Side-chain substitutions in a minibinder against a TIGR03067 domain-containing protein

This site asks a binder to cover nonpolar side chains while accommodating the charges and amides around them. Leucine, isoleucine and aromatic residues lie beside aspartates, lysines and glutamines, and a polar group that is buried without a partner pays for the water it loses. The target is a TIGR03067 domain-containing protein from a Bacteroidota bacterium, possibly a single domain of it. All structures and binding outcomes here are computed predictions, with no experimental measurement behind them.

Target sequence: MKLDGSWNAVDAQLGGQHIDEQYISEITLVVQNDNYESIFGGKIDKGTVKYFPYSIPMAVDMAATEGPNSGKIIKAIYKSSGGYLFVCYNITEGDRPKTFVSTPENQFYLVRYKRAQK

Starting binder, 68 residues: MPSRRQRELAAELRRLARRARRRVPYPAGFYTAVYAEMIAGSLDSDEERFAEEAEASLERMRRLLAQQ

Structure prediction before any mutation:
Amino acid sequence: MKLDGSWNAVDAQLGGQHIDEQYISEITLVVQNDNYESIFGGKIDKGTVKYFPYSIPMAVDMAATEGPNSGKIIKAIYKSSGGYLFVCYNITEGDRPKTFVSTPENQFYLVRYKRAQK
Amino acid sequence: MPSRRQRELAAELRRLARRARRRVPYPAGFYTAVYAEMIAGSLDSDEERFAEEAEASLERMRRLLAQQ
Repeated sequence: MKLDGSWNAVDAQLGGQHIDEQYISEITLVVQNDNYESIFGGKIDKGTVKYFPYSIPMAVDMAATEGPNSGKIIKAIYKSSGGYLFVCYNITEGDRPKTFVSTPENQFYLVRYKRAQK
Repeated sequence: MPSRRQRELAAELRRLARRARRRVPYPAGFYTAVYAEMIAGSLDSDEERFAEEAEASLERMRRLLAQQ
């Protein structure tokens, strides 16, 4: 399973803190081929994706290719469930998440996405 | 009009967001600071319900900064 498509957040957690619905519309992910564009609070992050299709959970690396964060890698896991895409990112320099749970202790960024309607 | 508590929370959010951007490595420093700044903007607009969000955001930033 690949992430290709345009995705709008329907809810999200950052380090165990629920992101208020007022800001959810400012969270999007677009993936096409092996490229991504991620938006958070009006800031754009672009780069490449690398899939690990044999991993359980399914895994992806998002590597920034532009700007001051070029070469930084965000390690993530993802799944499709109930018509939603879930992505759990470790936004620290730590290991890939093993569960879709965001807490103050792990500082994971967990997003539930719905495919954007065109 | 924002209350004194709201004004103090917004100021502290912005103070810690500046520190997080400088001292907490990307991506955590960036995402945490951006969200804290958005909450501070809502407090400036007298959205009192964000006071609890502000306390949670301050605690998270303090935790991340302490790990540096």

The binder faces the site mainly with its second and third helices. Every substitution is in the binder, and each trial is compared with the template, meaning the best design up to that point.

Trial 1 makes Ala56→Gln in the third helix, where the alanine rests against target Gln17. The result is a predicted gain, and Gln56 enters the template. The glutamine keeps that contact, while binder Glu53 loses a hydrogen bond to the same target residue. A longer polar side chain may suit the neighboring amide, though the contacts do not show a clear cause.

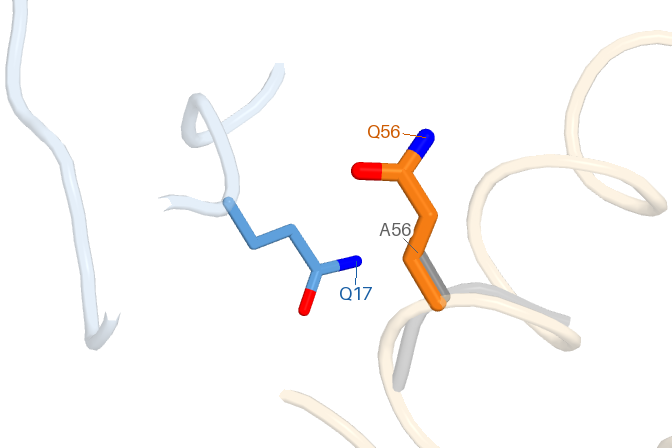
Ala56→Gln beside target Gln17, with the old side chain in gray, the new one in orange and target residues in blue. The close-ups each come from a single predicted structure, whose polar contacts are dashed; some don't hold up in repeat predictions, and the text doesn't count them.

Trial 2 combines Tyr35→Phe + Leu43→Asp + Arg60→Ala. Tyr35 lies against target Gln17, Ile19, Tyr23 and Phe40 and hydrogen-bonds to the Asp20 backbone. Leu43 has no steady contact, and Arg60 hydrogen-bonds to target Gln17 and the Leu14 backbone. The variant is far less likely to bind, by the model, which cannot place it reliably. Removing hydrogen-bonding groups from both helices may be responsible, but the effects cannot be separated.

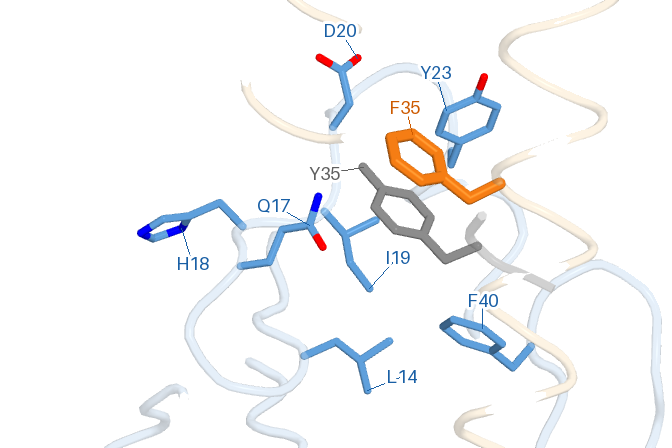
Tyr35→Phe with target Leu14, Gln17, Ile19, Asp20, Tyr23 and Phe40.

Trial 3 tests Gln56→His, again at the contact with target Gln17. This is predicted to weaken binding, so Gln56 stays. Histidine still touches that residue, and binder Asp20-facing Glu53 no longer sits close to the target's like charge, which would ordinarily help. The contacts therefore leave the loss unexplained.

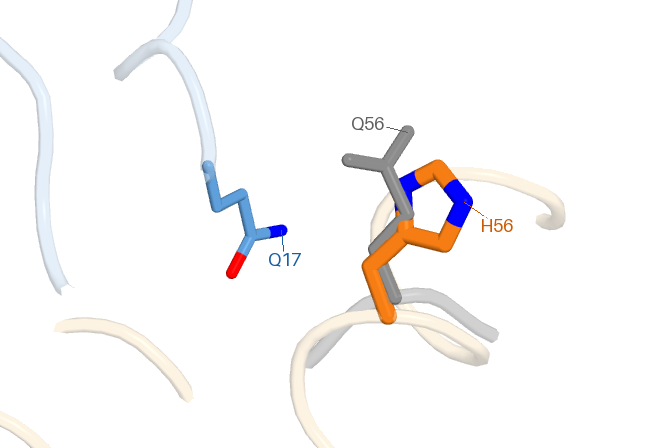
Gln56→His beside target Gln17.

Trial 4 introduces Tyr31→Glu in the second helix, where the ring meets target Leu14, Phe40 and Tyr109. A large predicted loss follows, and the template is unchanged. No dependable bound structure emerges. The likely reason is that a carboxylate is costly to bury among these nonpolar and aromatic groups and cannot cover them as a ring does.

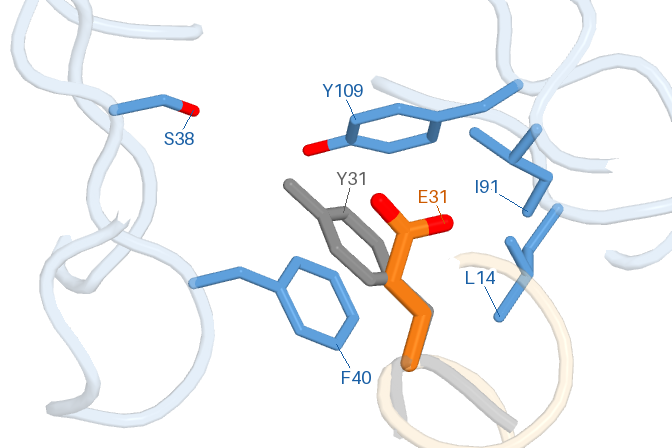
Tyr31→Glu with target Leu14, Ser38, Phe40, Ile91 and Tyr109.

Trial 5 joins Pro27→Glu + Tyr31→Leu + Glu53→Arg. Pro27 touches target Ile74 and Ile91, Tyr31 covers the patch around target Phe40, and Glu53 makes a backbone hydrogen bond with target Gln17 while lying near Asp20. The variant is expected to be a much weaker binder and is dropped. Its position on the target is uncertain. Any benefit from a positive charge near target Asp20 is probably outweighed by poorer nonpolar contact, although no single substitution can be blamed.

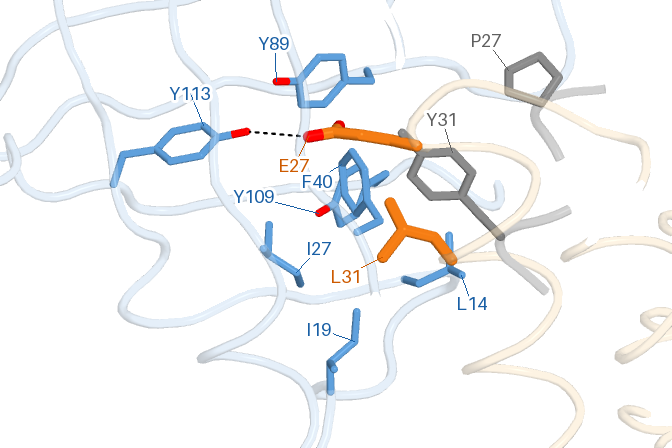
Tyr31→Leu and Pro27→Glu with target residues including Leu14, Ile19, Phe40 and Tyr109.

Trial 6 makes Tyr26→Ala in the loop before the second helix. The tyrosine hydrogen-bonds to target Asp45 and leans on Asn69. The model predicts a large gain, and Ala26 is carried forward. Alanine only grazes the target, but binder Pro27 now reaches target Asn69 and Lys72, and binder Phe30 reaches Pro68. The bulky ring may have held this end of the helix away from the surface, costing more than its hydrogen bond returned.

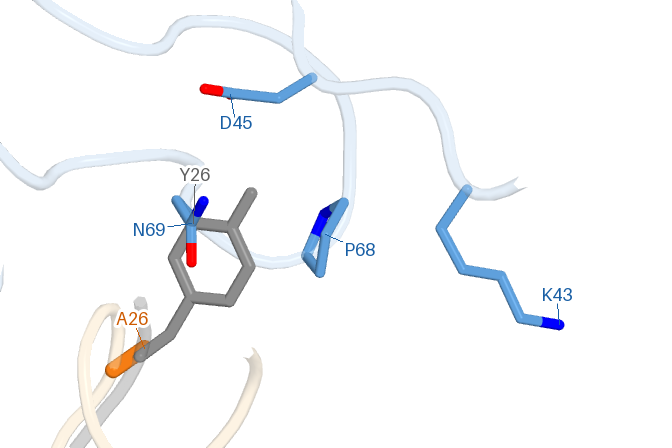
Tyr26→Ala with target Lys43, Asp45, Pro68 and Asn69.

Trial 7 tests Phe50→Leu in the third helix, where the ring contacts target Asp20, Gln22 and Tyr23. Binding is predicted to weaken sharply, and the template keeps Phe50. Leucine just brushes target Gln22. Binder Arg49 loses its hydrogen bond to that residue, and binder Glu53 loses its backbone bond to target Gln17. With these neighbors, the smaller side chain appears to leave the helix less well seated.

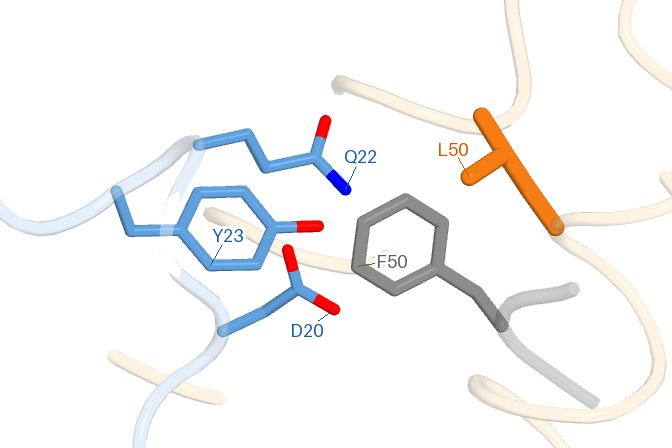
Phe50→Leu with target Asp20, Gln22 and Tyr23.

Trial 8 combines Arg49→Met + Arg60→Leu + Arg63→Met along the third helix. Arg49 forms a salt bridge with target Asp20 and a hydrogen bond to Gln22, Arg60 hydrogen-bonds to target Gln107 and the Leu14 backbone, and Arg63 touches target Pro104. Predicted binding is essentially unchanged, and the arginines are retained. Met49 makes only slight contact with target Asp20, Leu60 meets target Gly15 and Pro104, and Met63 stays against Pro104. Nonpolar contact may offset the lost polar bonds, which could be worth little so close to water.

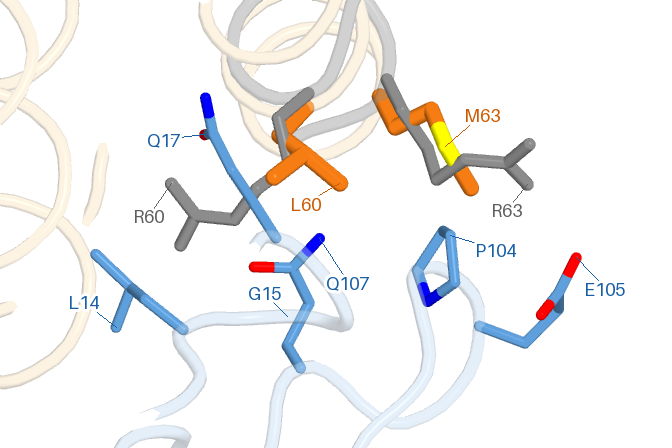
Arg60→Leu and Arg63→Met with target Leu14, Gly15, Gln17, Pro104, Glu105 and Gln107.

Trial 9 makes Leu64→Glu near the end of the third helix, where leucine lies against target Gln107. The variant is much less likely to bind, by the model, and is set aside. Glutamate only skims target Pro104, and the binder shifts. Binder Met38 loses its backbone hydrogen bond with target Tyr23, and binder Arg49 its bonds to target Asp20 and Gln22. These distant changes suggest that the leucine helps set the position of the whole binder.

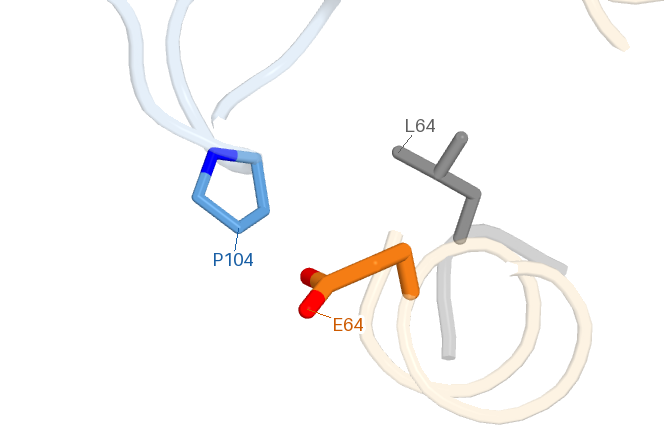
Leu64→Glu beside target Pro104.

Trial 10 introduces Tyr31→Arg, replacing the ring that contacts target Leu14, Phe40, Ile91 and Tyr109. This gives a large predicted loss, so Tyr31 remains. The model finds no trustworthy arrangement for the complex. Since glutamate fares similarly, the patch seems to disfavor charge of either sign and to prefer a broad, largely nonpolar surface.

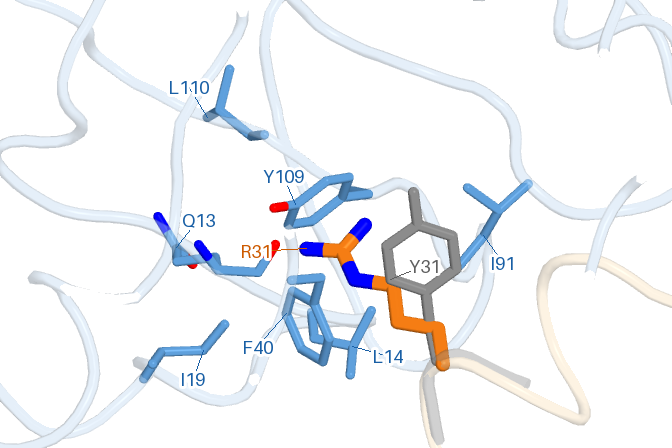
Tyr31→Arg with target residues including Leu14, Ile19, Phe40, Ile91 and Tyr109.

Trial 11 tests Tyr35→Met. The tyrosine spans target Gln17, Ile19, Tyr23 and Phe40 and hydrogen-bonds to the Asp20 backbone. The substitution is predicted to weaken binding greatly and is not kept. Methionine touches target Leu14, Gln17, Ile19 and Phe40, but lacks both the hydrogen bond and the contact with target Tyr23, which binder Phe50 also loses. Nonpolar bulk alone seems insufficient where tyrosine offers a ring and a hydroxyl together.

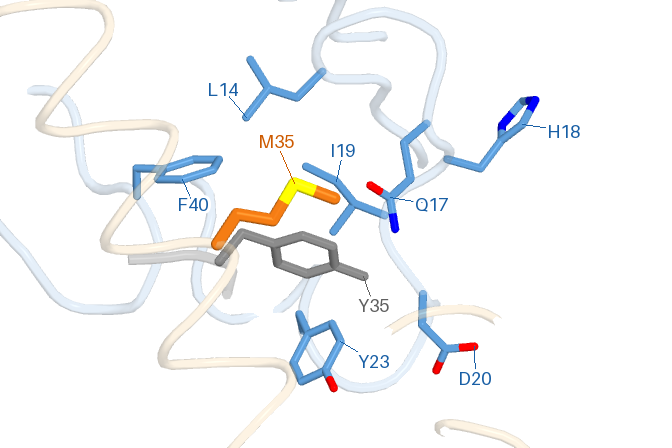
Tyr35→Met with target Leu14, Gln17, Ile19, Asp20, Tyr23 and Phe40.

Trial 12 joins Val34→Asp + Phe50→Leu + Glu53→Asp. Val34 touches target Phe40, Phe50 meets target Asp20, Gln22 and Tyr23, and Glu53 has its backbone hydrogen bond with target Gln17. The variant is expected to be a stronger binder and becomes the template. Asp34 forms a salt bridge with target Lys43, and Leu50 rests on target Asp20. Asp53 keeps the backbone bond and remains near the like charge of target Asp20, while binder Arg49 loses its bond to target Gln22. Because Phe50→Leu alone gives a large predicted loss, its companions appear to compensate. The new salt bridge is a plausible cause, but neither aspartate is introduced on its own.

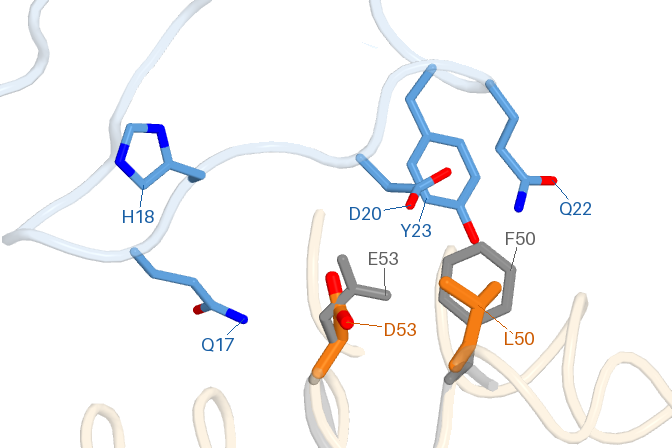
Glu53→Asp and Phe50→Leu with target Gln17, His18, Asp20, Gln22 and Tyr23.

Trial 13 makes Arg23→Glu in the first helix, at a position with no lasting target contact. The model predicts no appreciable change, and the template stands. Glutamate also stays clear of the target, with minor rearrangements elsewhere, including binder Phe30 leaving target Lys43. The charge reversal is probably tolerated because it lies outside the interface.

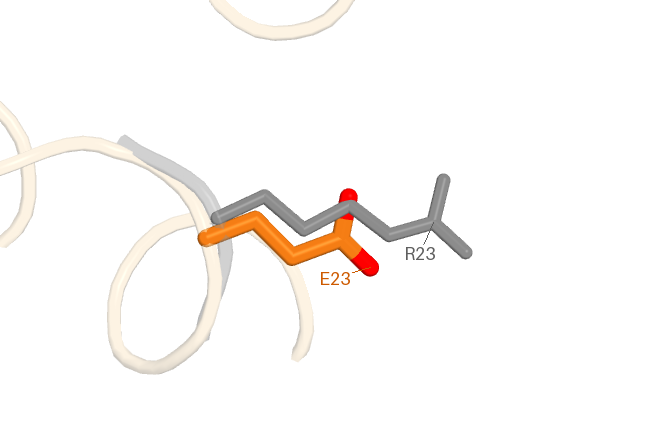
Arg23→Glu, with no target residue close enough to be drawn.

Trial 14 introduces Tyr35→Lys, exchanging the ring that lies among target Gln17, Ile19, Tyr23 and Phe40 and bonds to the Asp20 backbone. The outcome is a large predicted loss, and Tyr35 is retained. Lysine forms a salt bridge with target Asp20 but gives up the ring's other contacts. The binder shifts, and its Pro27 leaves target Asn69, Lys72 and Ile74. An ion pair apparently cannot replace the fit of tyrosine here.

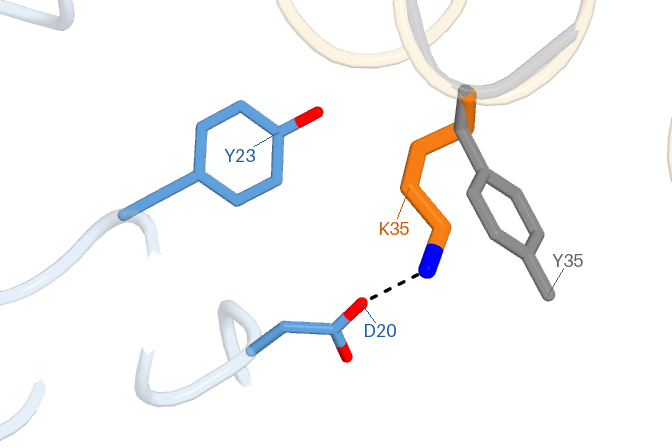
Tyr35→Lys with target Asp20 and Tyr23.

Trial 15 tests Asp34→Tyr, at the residue paired with target Lys43. The variant is expected to be a far weaker binder, so Asp34 stays. The complex cannot be modelled with confidence. Loss of the salt bridge may contribute, but the earlier valine binds in the model without one, which suggests that the large ring also crowds the space beside target Phe40.

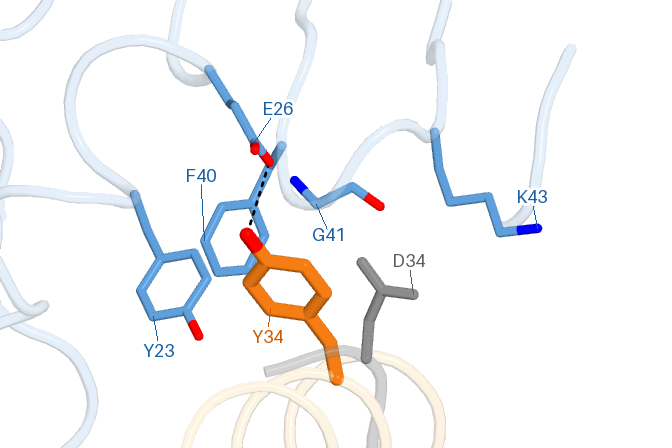
Asp34→Tyr with target Tyr23, Glu26, Phe40, Gly41 and Lys43.

Trial 16 combines Asp34→Ala + Met38→Lys + Arg63→His. Asp34 pairs with target Lys43, and Arg63 touches target Pro104. Met38 lies against target Tyr23, Phe40 and Gly41 and makes a backbone hydrogen bond with Tyr23. Together the changes are predicted to weaken binding severely, and none is adopted. No reliable binding geometry is found. Removing the salt bridge while placing a charge against aromatic rings is a likely cause, though the individual shares are unknown.

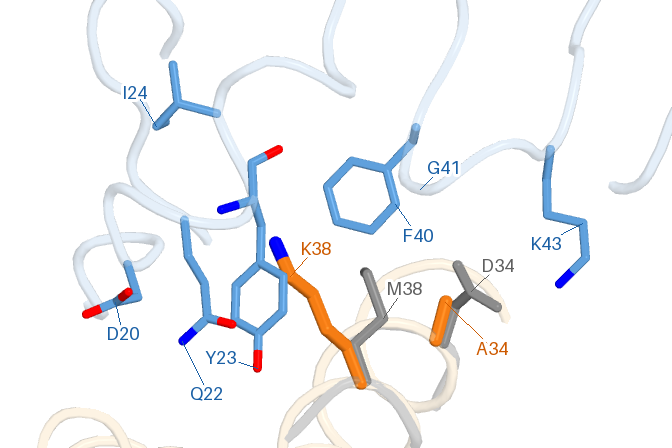
Met38→Lys and Asp34→Ala with target residues including Tyr23, Phe40, Gly41 and Lys43.

Trial 17 makes Phe30→Gly, removing a ring that contacts target Lys43 and Pro68. Predicted binding stays about level, and the template keeps Phe30. Glycine has no steady contact, while binder Asp34 settles against target Phe40 and Lys43. The ring may add little at this edge, or the closer fit of the aspartate may make up for it.

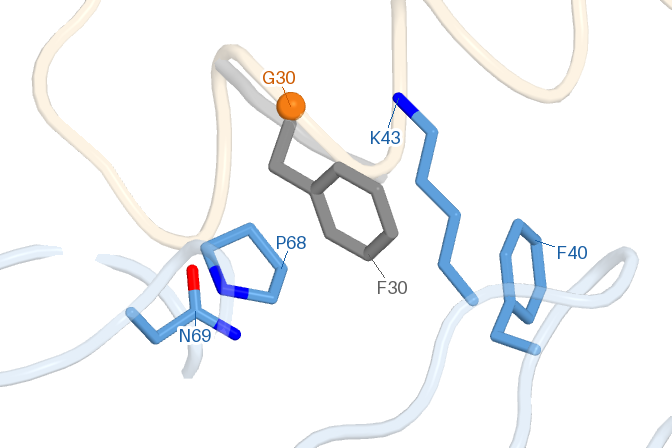
Phe30→Gly with target Phe40, Lys43, Pro68 and Asn69.

Trial 18 joins Leu50→Arg + Gln56→Met + Arg60→Lys. Leu50 touches target Asp20, Gln56 touches target Gln17, and Arg60 hydrogen-bonds to target Gln17, Gln107 and the Leu14 backbone. By the model, the variant is far less likely to bind, and it is discarded. Arg50 gains a salt bridge with target Asp20, and Met56 maintains the contact with target Gln17. Lys60 keeps the bonds to target Gln17 and the Leu14 backbone but loses the one to Gln107. These modest changes do not explain so large a predicted loss, especially as the variant in trial 8 does without Arg60.

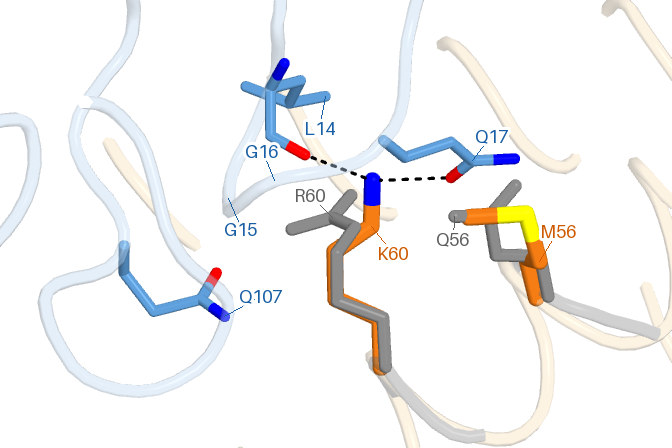
Arg60→Lys and Gln56→Met with target Leu14, Gly15, Gly16, Gln17 and Gln107.

Trial 19 tests Ile39→Phe in the second helix, where isoleucine makes only glancing contact with target Gln17 and Tyr23. A large predicted loss results, and Ile39 is kept. Phenylalanine lies against target Tyr23, but binder Tyr35 loses contact with target Gln17 and gains one with Leu14, and binder Phe30 leaves target Lys43. The added bulk may disturb the seating of the neighboring tyrosine.

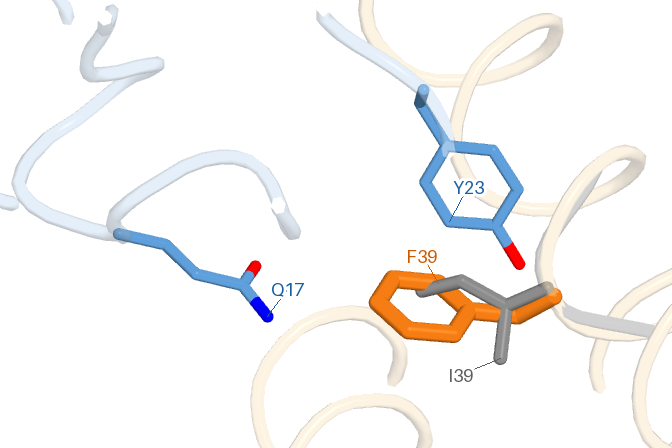
Ile39→Phe with target Gln17 and Tyr23.

The best design overall is the template from trial 12, which carries Tyr26→Ala + Val34→Asp + Phe50→Leu + Glu53→Asp + Ala56→Gln. It is expected to be a much stronger binder than the starting design, and its interface is modelled with confidence.

Final binder: MPSRRQRELAAELRRLARRARRRVPAPAGFYTADYAEMIAGSLDSDEERLAEDAEQSLERMRRLLAQQ

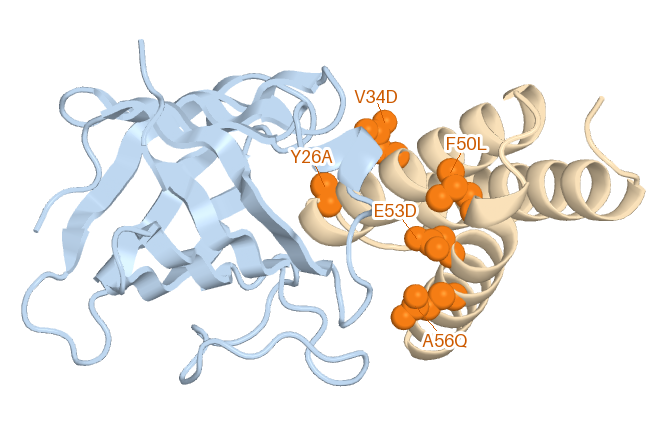
The whole final complex, with the target in pale blue, the binder in pale orange and the side chains that differ from the start as orange spheres.

For this target, the predictions favor an interface built around binder Tyr31 and Tyr35. The first covers target Leu14, Phe40, Ile91 and Tyr109, while the second lies among target Gln17, Ile19, Tyr23 and Phe40 and hydrogen-bonds to the Asp20 backbone. A small residue at binder position 26 appears to let Pro27 settle against the target, next to the backbone hydrogen bond between binder Ala28 and target Ile91. Binder Pro27 and Met38 supply further nonpolar contact, although each is changed only in combination.

Around this core, the model prefers glutamine to alanine or histidine at binder position 56, and leucine to glutamate at 64. Binder Asp34, facing target Lys43, is favored as a set with Leu50 and Asp53; without those aspartates, position 50 does better with phenylalanine. Binder positions 23 and 30 tolerate the changes tried, as does the joint replacement of Arg49, Arg60 and Arg63 with nonpolar residues. The predictions argue against charge at binder position 31, loss of the tyrosine at 35, and aromatic bulk at 26, 34 or 39. They also give little reason to trade a well-fitted ring for a new salt bridge.